The starting design was a 67-residue, three-helix minibinder against a putative ABC transporter ATP-binding protein from Atribacterota.

Target: MENSGEIMLQVEHLKVEVGNEIILKDVNLTIGEGEVHILLGPNGAGKTTLLMAIMGMPGYTILDGRIIFQEKDITSLSVEERSQLGIGMAFQKMPTIPGVQLQTLGKLIVEKHKNSISVDEVSEKVNCGSLLNRSIGQGFSGGEAKRAELFQLLLHRPMFSMIDEPESGVDLDNISLVGIALQELFDRKLVRKKKRSGLIITHTGFILDYINAEMGHVLMDGKIICQGNPRDIFSGIKLNGYEACVRCER

Starting design: GAEEELRRDFAIFKDLLLDFDDTLDHNGDAGAPERDERTRQKMVALAESTKDKSLKNLTWWAVMTLA

Computed backbone of the complex, before any changes:
């Protein structure tokens, strides 16, 4: 095991307000270049808020703290400026858009980023080929929506990818495809060390069979209260719930 | 009402997305950078003004990914 030694993302004392409520109170985490970390916690703990704040989404007001990406303070940058630096995320609740096909969006992504990536080839990797000619979101099951979210992220290929529960709603027949696609997204099959990094919210842990994530973080009440080996953390939560993390905080 | 506003906002989003498509598919257009920036600014304006959370998120995602 080893990191590149370079820091991809550093979140320092981050305090975030949403709708006049402080959701993140003091969040600290560091993700090295080429590392994939997982984020766990009960619903309402602030997991999605953290992803949105890192992305710079409006409505997620940073009251205090800093976000450093590849040695640059991005805390005050717009969402488009952060994206141009290489930060990306999947959709977060895909609406239905009549008349706009999924493949049209896919083509736009490929053209914008000049990637040597086939829309059809990627759609097969996540088994969403039958969705390409449908209007975005129209008739999609939860699992189909998640695979479509992964499809577009694979076409984008950011340096740092944030994903909210990529396995959610995906049946067992397709869960291996999600895992393999995540391996590709994060360069886990490449021999070279220079890999893409990410932060993945997960509740089930199935993706750990496909992604050997370097660190797990447990978010509770707006703070990361426990971190360490992802499998150990997940095992403890399965046995004792999130109460185990409170007792192990120190 | 709110349904009519949402329909209008989606129609605007679709037009802007197609403007990106035309720009991305068109080679050698000397005015393309300015039109791309204008399209991006209109997309940002839509993302700020729309009241539908799902469309707002999608519109910001489009700005993040396509602009």
């Amino acid at each position: 095991m080893e990191n590149s030694g370079e820091i991809m993302l550093q979140v320092e004392h981050l305090k975030v307000e949403v709708g006049n409520e402080i959701i993140l109170k003091d969040v600290n985490l560091t993700i090295g270049e080429g590392e994939v970390h997982i984020l766990l916690g009960p619903n309402g703990a602030g997991k999605t808020t953290l992803l949105m704040a890192i992305m710079g989404m409006p409505g997620y007001t940073i009251l205090d703290g800093r976000i450093i990406f590849q040695e640059k303070d991005i805390t005050s940058l717009s969402v488009e400026e952060r994206s141009q630096l290489g930060i990306g995320m999947a959709f977060q609740k895909m609406p239905t858009i009549p008349g706009v096909q999924l493949q049209t969006l896919g083509k736009l992504i490929v053209e914008k980023h000049k990637n040597s990536i086939s829309v059809d080839e990627v759609s097969e990797k996540v088994n969403c080929g039958s969705l390409l000619n449908r209007s975005i979101g129209q008739g999609f099951s939860g699992g189909e929506a998640k695979r479509a979210e992964l499809f577009q992220l694979l076409l984008h290929r950011p340096m740092f990818s944030m994903i909210d529960e990529p396995e959610s709603g995906v049946d067992l027949d397709n869960i291996s495809l999600v895992g393999i696609a995540l391996q590709e997204l994060f360069d886990r099959k490449l021999v070279r060390k220079k890999k893409r990094s990410g932060l993945i919210i997960t509740h089930t842990g199935f993706i750990l069979d496909y992604i050997n994530a370097e660190m797990g973080h447990v978010l509770m009440d707006g703070k990361i209260i426990c971190q360490g080996n992802p499998r150990d953390i997940f095992s403890g939560i399965k046995l004792n719930g999130y109460e185990a993390c409170v007792r192990c905080e120190r | 009402g709110a349904e009519e506003e949402l329909r209008r906002d989606f129609a605007i989003f679709k037009d802007l997305l197609l403007d990106f498509d035309d720009t991305l598919d068109h080679n050698g257009d000397a005015g393309a950078p300015e039109r791309d920036e204008r399209t991006r600014q209109k997309m940002v304006a839509l993302a700020e003004s729309t009241k539908d959370k799902s469309l707002k998120n999608l519109t910001w995602w489009a700005v993040m990914t396509l602009a």

Binder helix 3 laid Leu58, Trp60, Trp61, Met64 and Leu66 across a largely hydrophobic target surface that included Val79, Phe91, Pro95 and Ile109. Helix 1 ran along target Val100, Leu108 and Glu111, while Arg40 in helix 2 formed a salt bridge with target Glu80. All structures here were predicted, and changes in binding came from a computational model's scoring of those interfaces, not from measurement. Each mutant was built on, and compared with, the best design so far, called the template.

## Mutant 1

Phe10→Leu/Leu24→Val ranked higher than the start and became the template. In helix 1, position 10 only grazed the target loop around Ile97 with either side chain. Val24 lost the leucine's contacts with target Leu108 and Glu111, while binder Leu17 gained one with Leu105. These contacts did not clearly explain the gain, and neither substitution was tested alone.

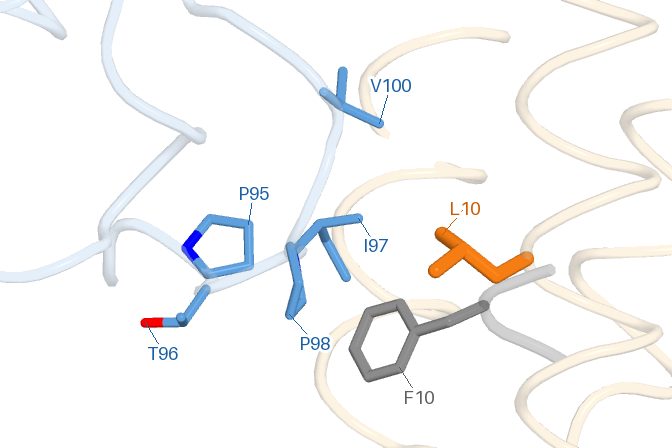
Phe10→Leu near target Ile97 and Pro98, with the old side chain gray, the new one orange and target residues blue. Here and below, any dashes link polar atoms that lie close in one sampled model; the text counts only contacts that most of the models share.

## Mutant 2

Ser54→Asp was superior by the score and was kept. Like the serine, this helix 3 aspartate rested on target Pro95, but it added a hydrogen bond to the backbone of Thr96. A carboxylate is a good acceptor for backbone amides, which may have helped it engage this loop.

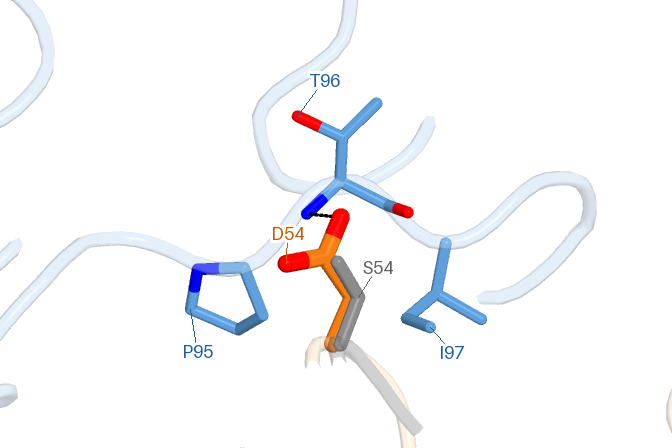
Ser54→Asp beside target Pro95, Thr96 and Ile97.

## Mutant 3

Leu58→Arg/Leu66→Phe ranked about level with the template and was dropped. In helix 3, Arg58 retained target Pro95 but exchanged packing on Phe91, Ile97 and Ile136 for a salt bridge to Glu149 and a hydrogen bond to Gln152. Phe66 kept target Leu108 and Ile109 and also reached Lys112. The new contacts may have offset the lost hydrophobic packing.

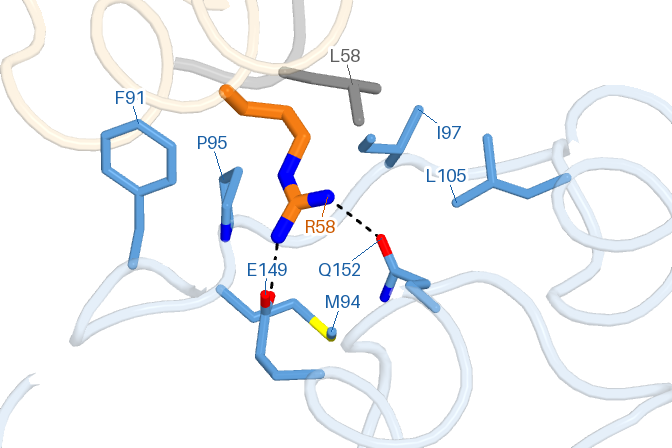
Leu58→Arg among target Phe91, Pro95, Glu149 and Gln152.

## Mutant 4

Trp61→Lys/Ala67→Phe was inferior by the score, so the template stood. The helix 3 tryptophan had nestled against target Phe91, Leu105, Ile109 and Gln152. Lysine kept Phe91 and a hydrogen bond to Gln152 and paired with Glu149, but lost Leu105 and Ile109. At the binder's end, position 67 traded contact with target Glu80 for backbone hydrogen bonds to Gln84 and Lys112. Losing the large ring was the likelier cost.

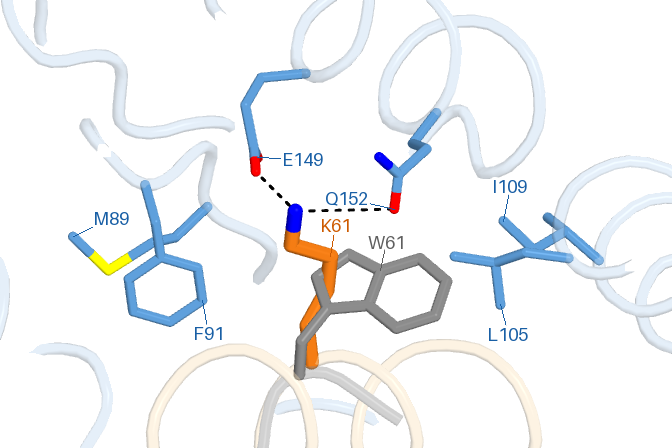
Trp61→Lys among target Phe91, Leu105, Ile109 and Glu149.

## Mutant 5

Asp22→Tyr/Trp61→Lys ranked lower and was set aside. Asp22 in helix 1 had touched target Glu111 and formed a salt bridge with Lys114, whereas tyrosine found no lasting partner. Lys61 again gained target Glu149 and lost Leu105 and Ile109. The two setbacks sharing Lys61 suggested that a salt bridge could not replace the tryptophan's packing, although neither mutant isolated it.

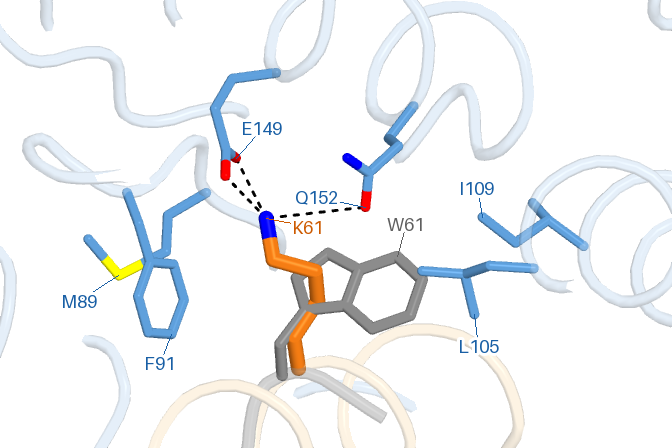
Trp61→Lys with target Met89, Phe91, Glu149 and Gln152.

## Mutant 6

With Leu58→Phe, the design ranked higher and became the template. The ring kept target Phe91, Pro95 and Ile97, though not Ile136. Elsewhere, binder Phe13 met target Ile97, and binder Asp54 met Lys93. A broad aromatic face probably fitted the target's phenylalanine and proline rings better than leucine did.

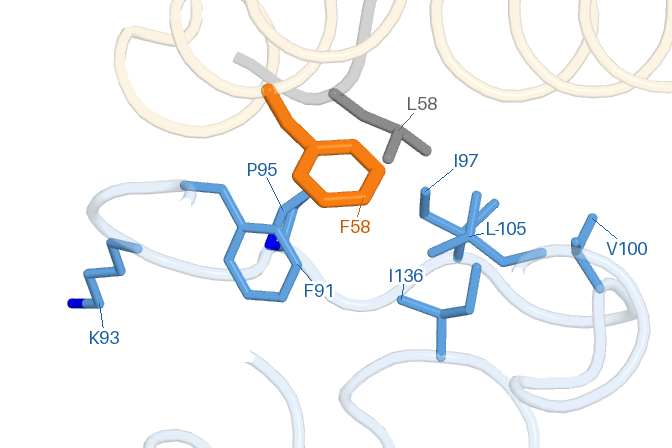
Leu58→Phe among target Phe91, Pro95, Ile97 and Ile136.

## Mutant 7

Leu10→Ile left the rank essentially unchanged and was not adopted. Both side chains leaned on target Ile97, as suited isomers of similar hydrophobicity. Binder Lys14 gained a hydrogen bond to the backbone of target Pro98, without evident benefit.

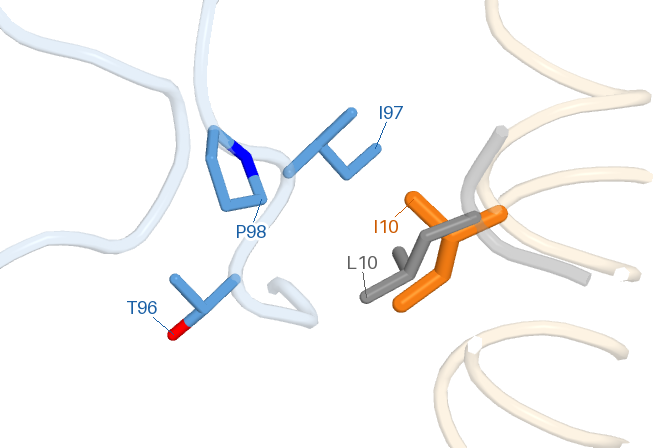
Leu10→Ile beside target Thr96, Ile97 and Pro98.

## Mutant 8

Lys14→Trp proved inferior by the score, and lysine stayed. This helix 1 tryptophan touched target Gly99 as well as the lysine's partner Val100, so lost packing did not explain the result. The loop's backbone may have suited a flexible, charged hydrogen-bond donor better than a bulky ring.

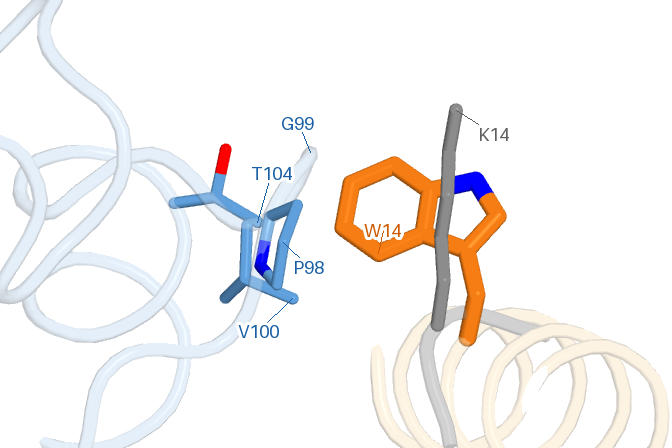
Lys14→Trp near target Pro98, Gly99 and Val100.

## Mutant 9

Phe20→Leu/Ala67→Phe ranked higher, and both substitutions were carried forward. In helix 1, Phe20 had only brushed target Leu108 and Glu111, whereas leucine settled against Leu108. Binder Asp21 lost its contact with Leu108, but it and Asp22 no longer sat close to the like-charged target Glu111. Position 67 kept its backbone hydrogen bond to target Lys112. A better seating of helix 1 was plausible, though the two substitutions' effects could not be separated.

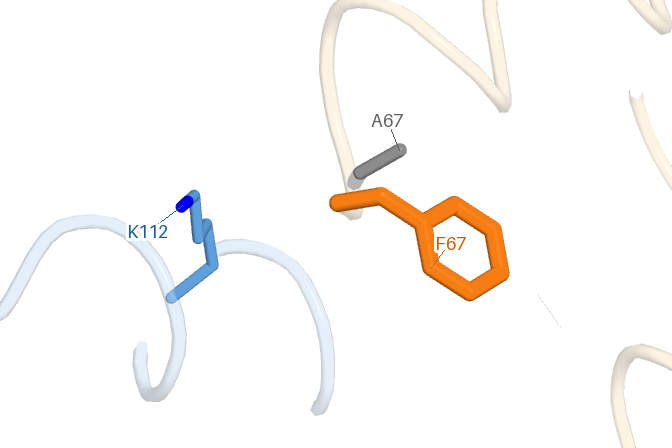
Ala67→Phe beside target Lys112.

## Mutant 10

Asn27→Lys was superior by the score and entered the template. The asparagine, in the loop after helix 1, had made no consistent contact. Lysine reached target Glu111 and formed a salt bridge, an attraction that apparently outweighed the nearby positive charge of target Lys114.

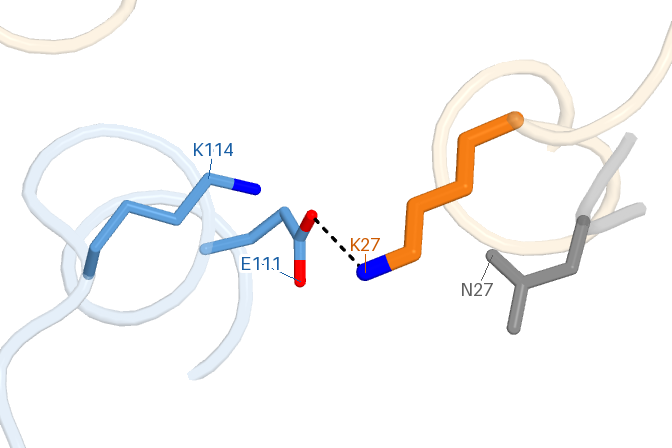
Asn27→Lys near target Glu111 and Lys114.

## Mutant 11

Leu10→Gln/Phe13→Met was comparable by the score, leaving the template in place. Where Leu10 had skimmed the target loop, glutamine hydrogen-bonded to the Thr96 backbone and lay against Pro98. Met13, also in helix 1, preserved the phenylalanine's hydrophobic contact with target Ile97. Other contacts came and went, with no apparent net advantage.

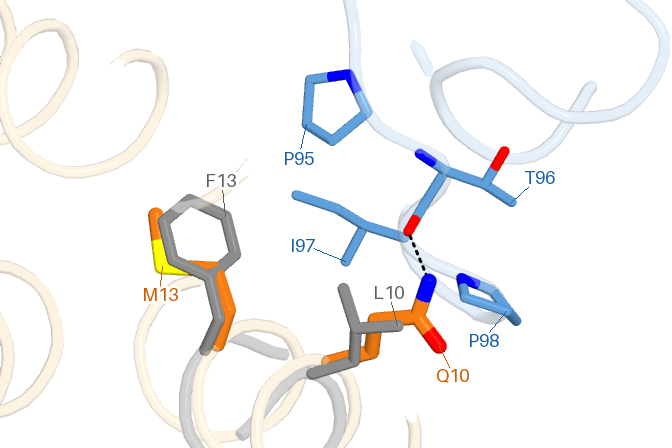
Leu10→Gln/Phe13→Met along target Pro95, Thr96, Ile97 and Pro98.

## Mutant 12

Leu10→Lys ranked about the same as the template and was not retained. Lysine made steadier contact with target Thr96 and Ile97 and donated a hydrogen bond to the Thr96 backbone. At the interface's edge, such a bond may merely have replaced one to water.

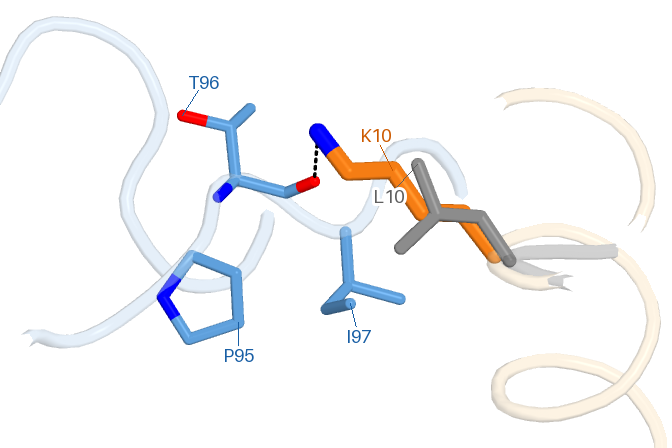
Leu10→Lys beside target Pro95, Thr96 and Ile97.

## Mutant 13

Leu55→Tyr ranked far lower and was discarded. The helix 3 tyrosine pressed on target Pro95, which leucine had hardly reached. Meanwhile, binder Leu18, Val24 and Lys27 lost their packing on target Val100, Leu108 and Glu111, respectively. The larger ring may have shifted the binder and loosened its helix 1 side.

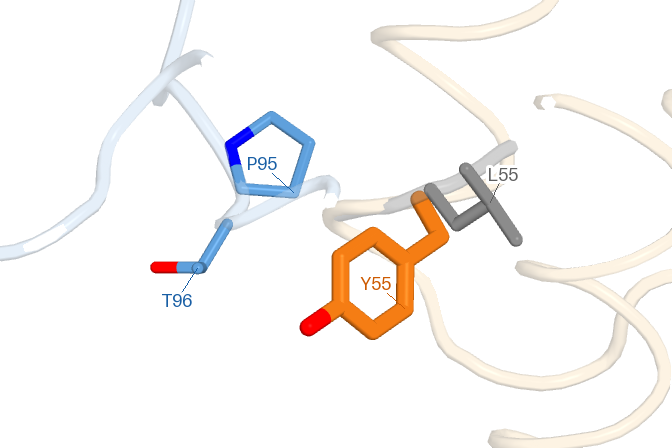
Leu55→Tyr beside target Pro95 and Thr96.

## Mutant 14

By the score, Leu20→Trp was inferior, so leucine remained. Both residues contacted target Leu108, and binder Leu17 and Asp21 now did too. However, Lys27 lost its salt bridge to target Glu111, and binder Leu18 and Asp21 left target Val100 and Thr104. Together with the earlier phenylalanine, this suggested that aromatic bulk here disturbed the lie of helix 1.

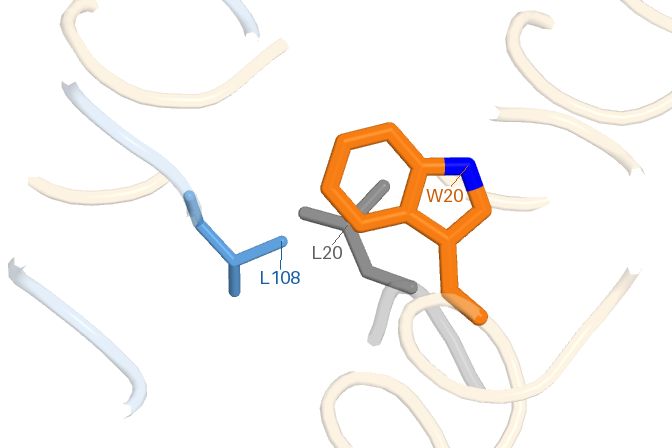
Leu20→Trp beside target Leu108.

## Mutant 15

Phe58→Thr was markedly inferior by the score and was not kept. Phenylalanine had covered target Phe91, Met94 and Pro95, while threonine reached only Met94. The short, polar side chain probably left this hydrophobic patch unfilled, without arginine's reach to compensating partners.

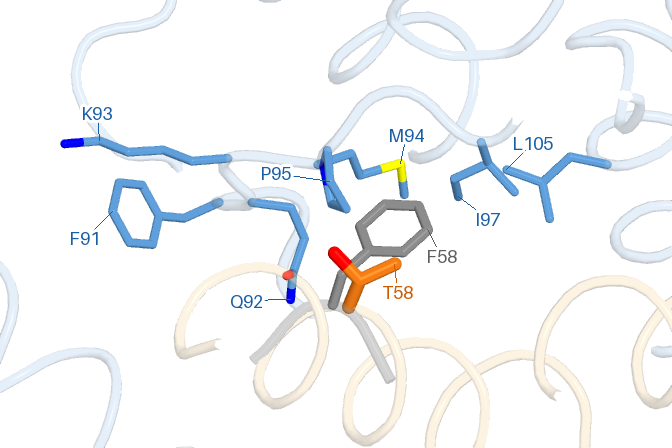
Phe58→Thr among target Phe91, Met94 and Pro95.

## Mutant 16

Asp54→Glu/Val63→Thr ranked on a par with the template, which was retained. Glutamate preserved the packing and salt bridge that Asp54 by then made with target Lys93. Threonine, similar in shape to valine, kept helix 3's contact with target Glu80. Both substitutions appeared conservative.

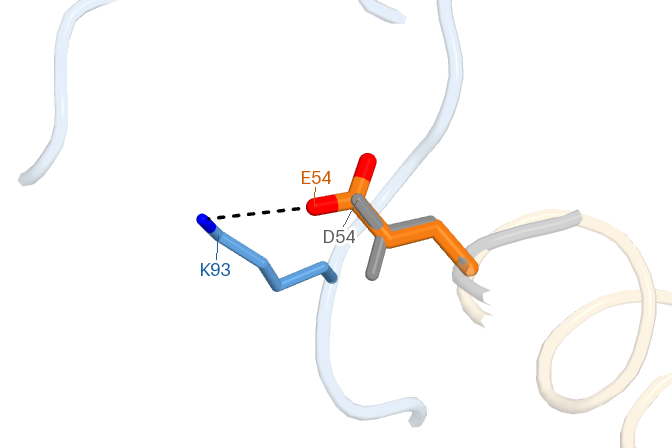
Asp54→Glu beside target Lys93.

## The final design and the target's preferences

Mutant 10 was the best overall, ranking far higher than the start with a confidently predicted interface. It carried Phe10→Leu/Phe20→Leu/Leu24→Val/Asn27→Lys/Ser54→Asp/Leu58→Phe/Ala67→Phe.

Final design: GAEEELRRDLAIFKDLLLDLDDTVDHKGDAGAPERDERTRQKMVALAESTKDKDLKNFTWWAVMTLF

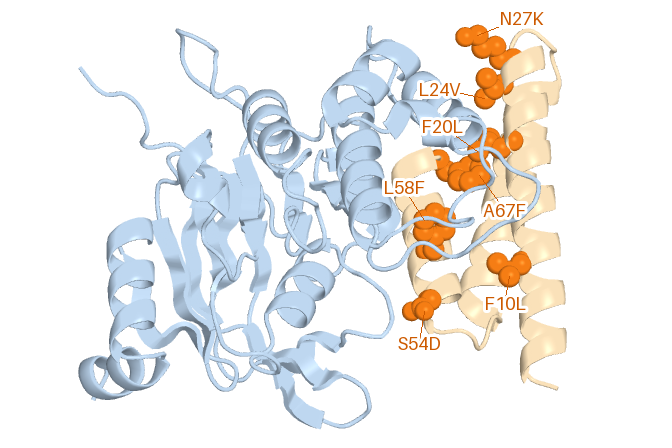
The final complex, with the target pale blue, the binder pale orange and side chains that differ from the start as orange spheres.

The predictions favored a hydrophobic center on binder helix 3, with an aromatic residue at 58 against target Phe91 and Pro95, and probably tryptophan at 61 against Phe91, Leu105 and Ile109. Binder Trp60, Met64 and Leu66 extended that surface, though none was varied alone. Around it, they favored an acidic residue at 54 near target Lys93, lysine at 27 facing Glu111, lysine at 14 beside Val100, and apparently a medium aliphatic residue at 20 on Leu108.

Binder position 10 tolerated aliphatic, polar and positively charged side chains. The predictions argued against bulky rings at 14, 20 and especially 55, a small polar residue at 58, and probably lysine at 61.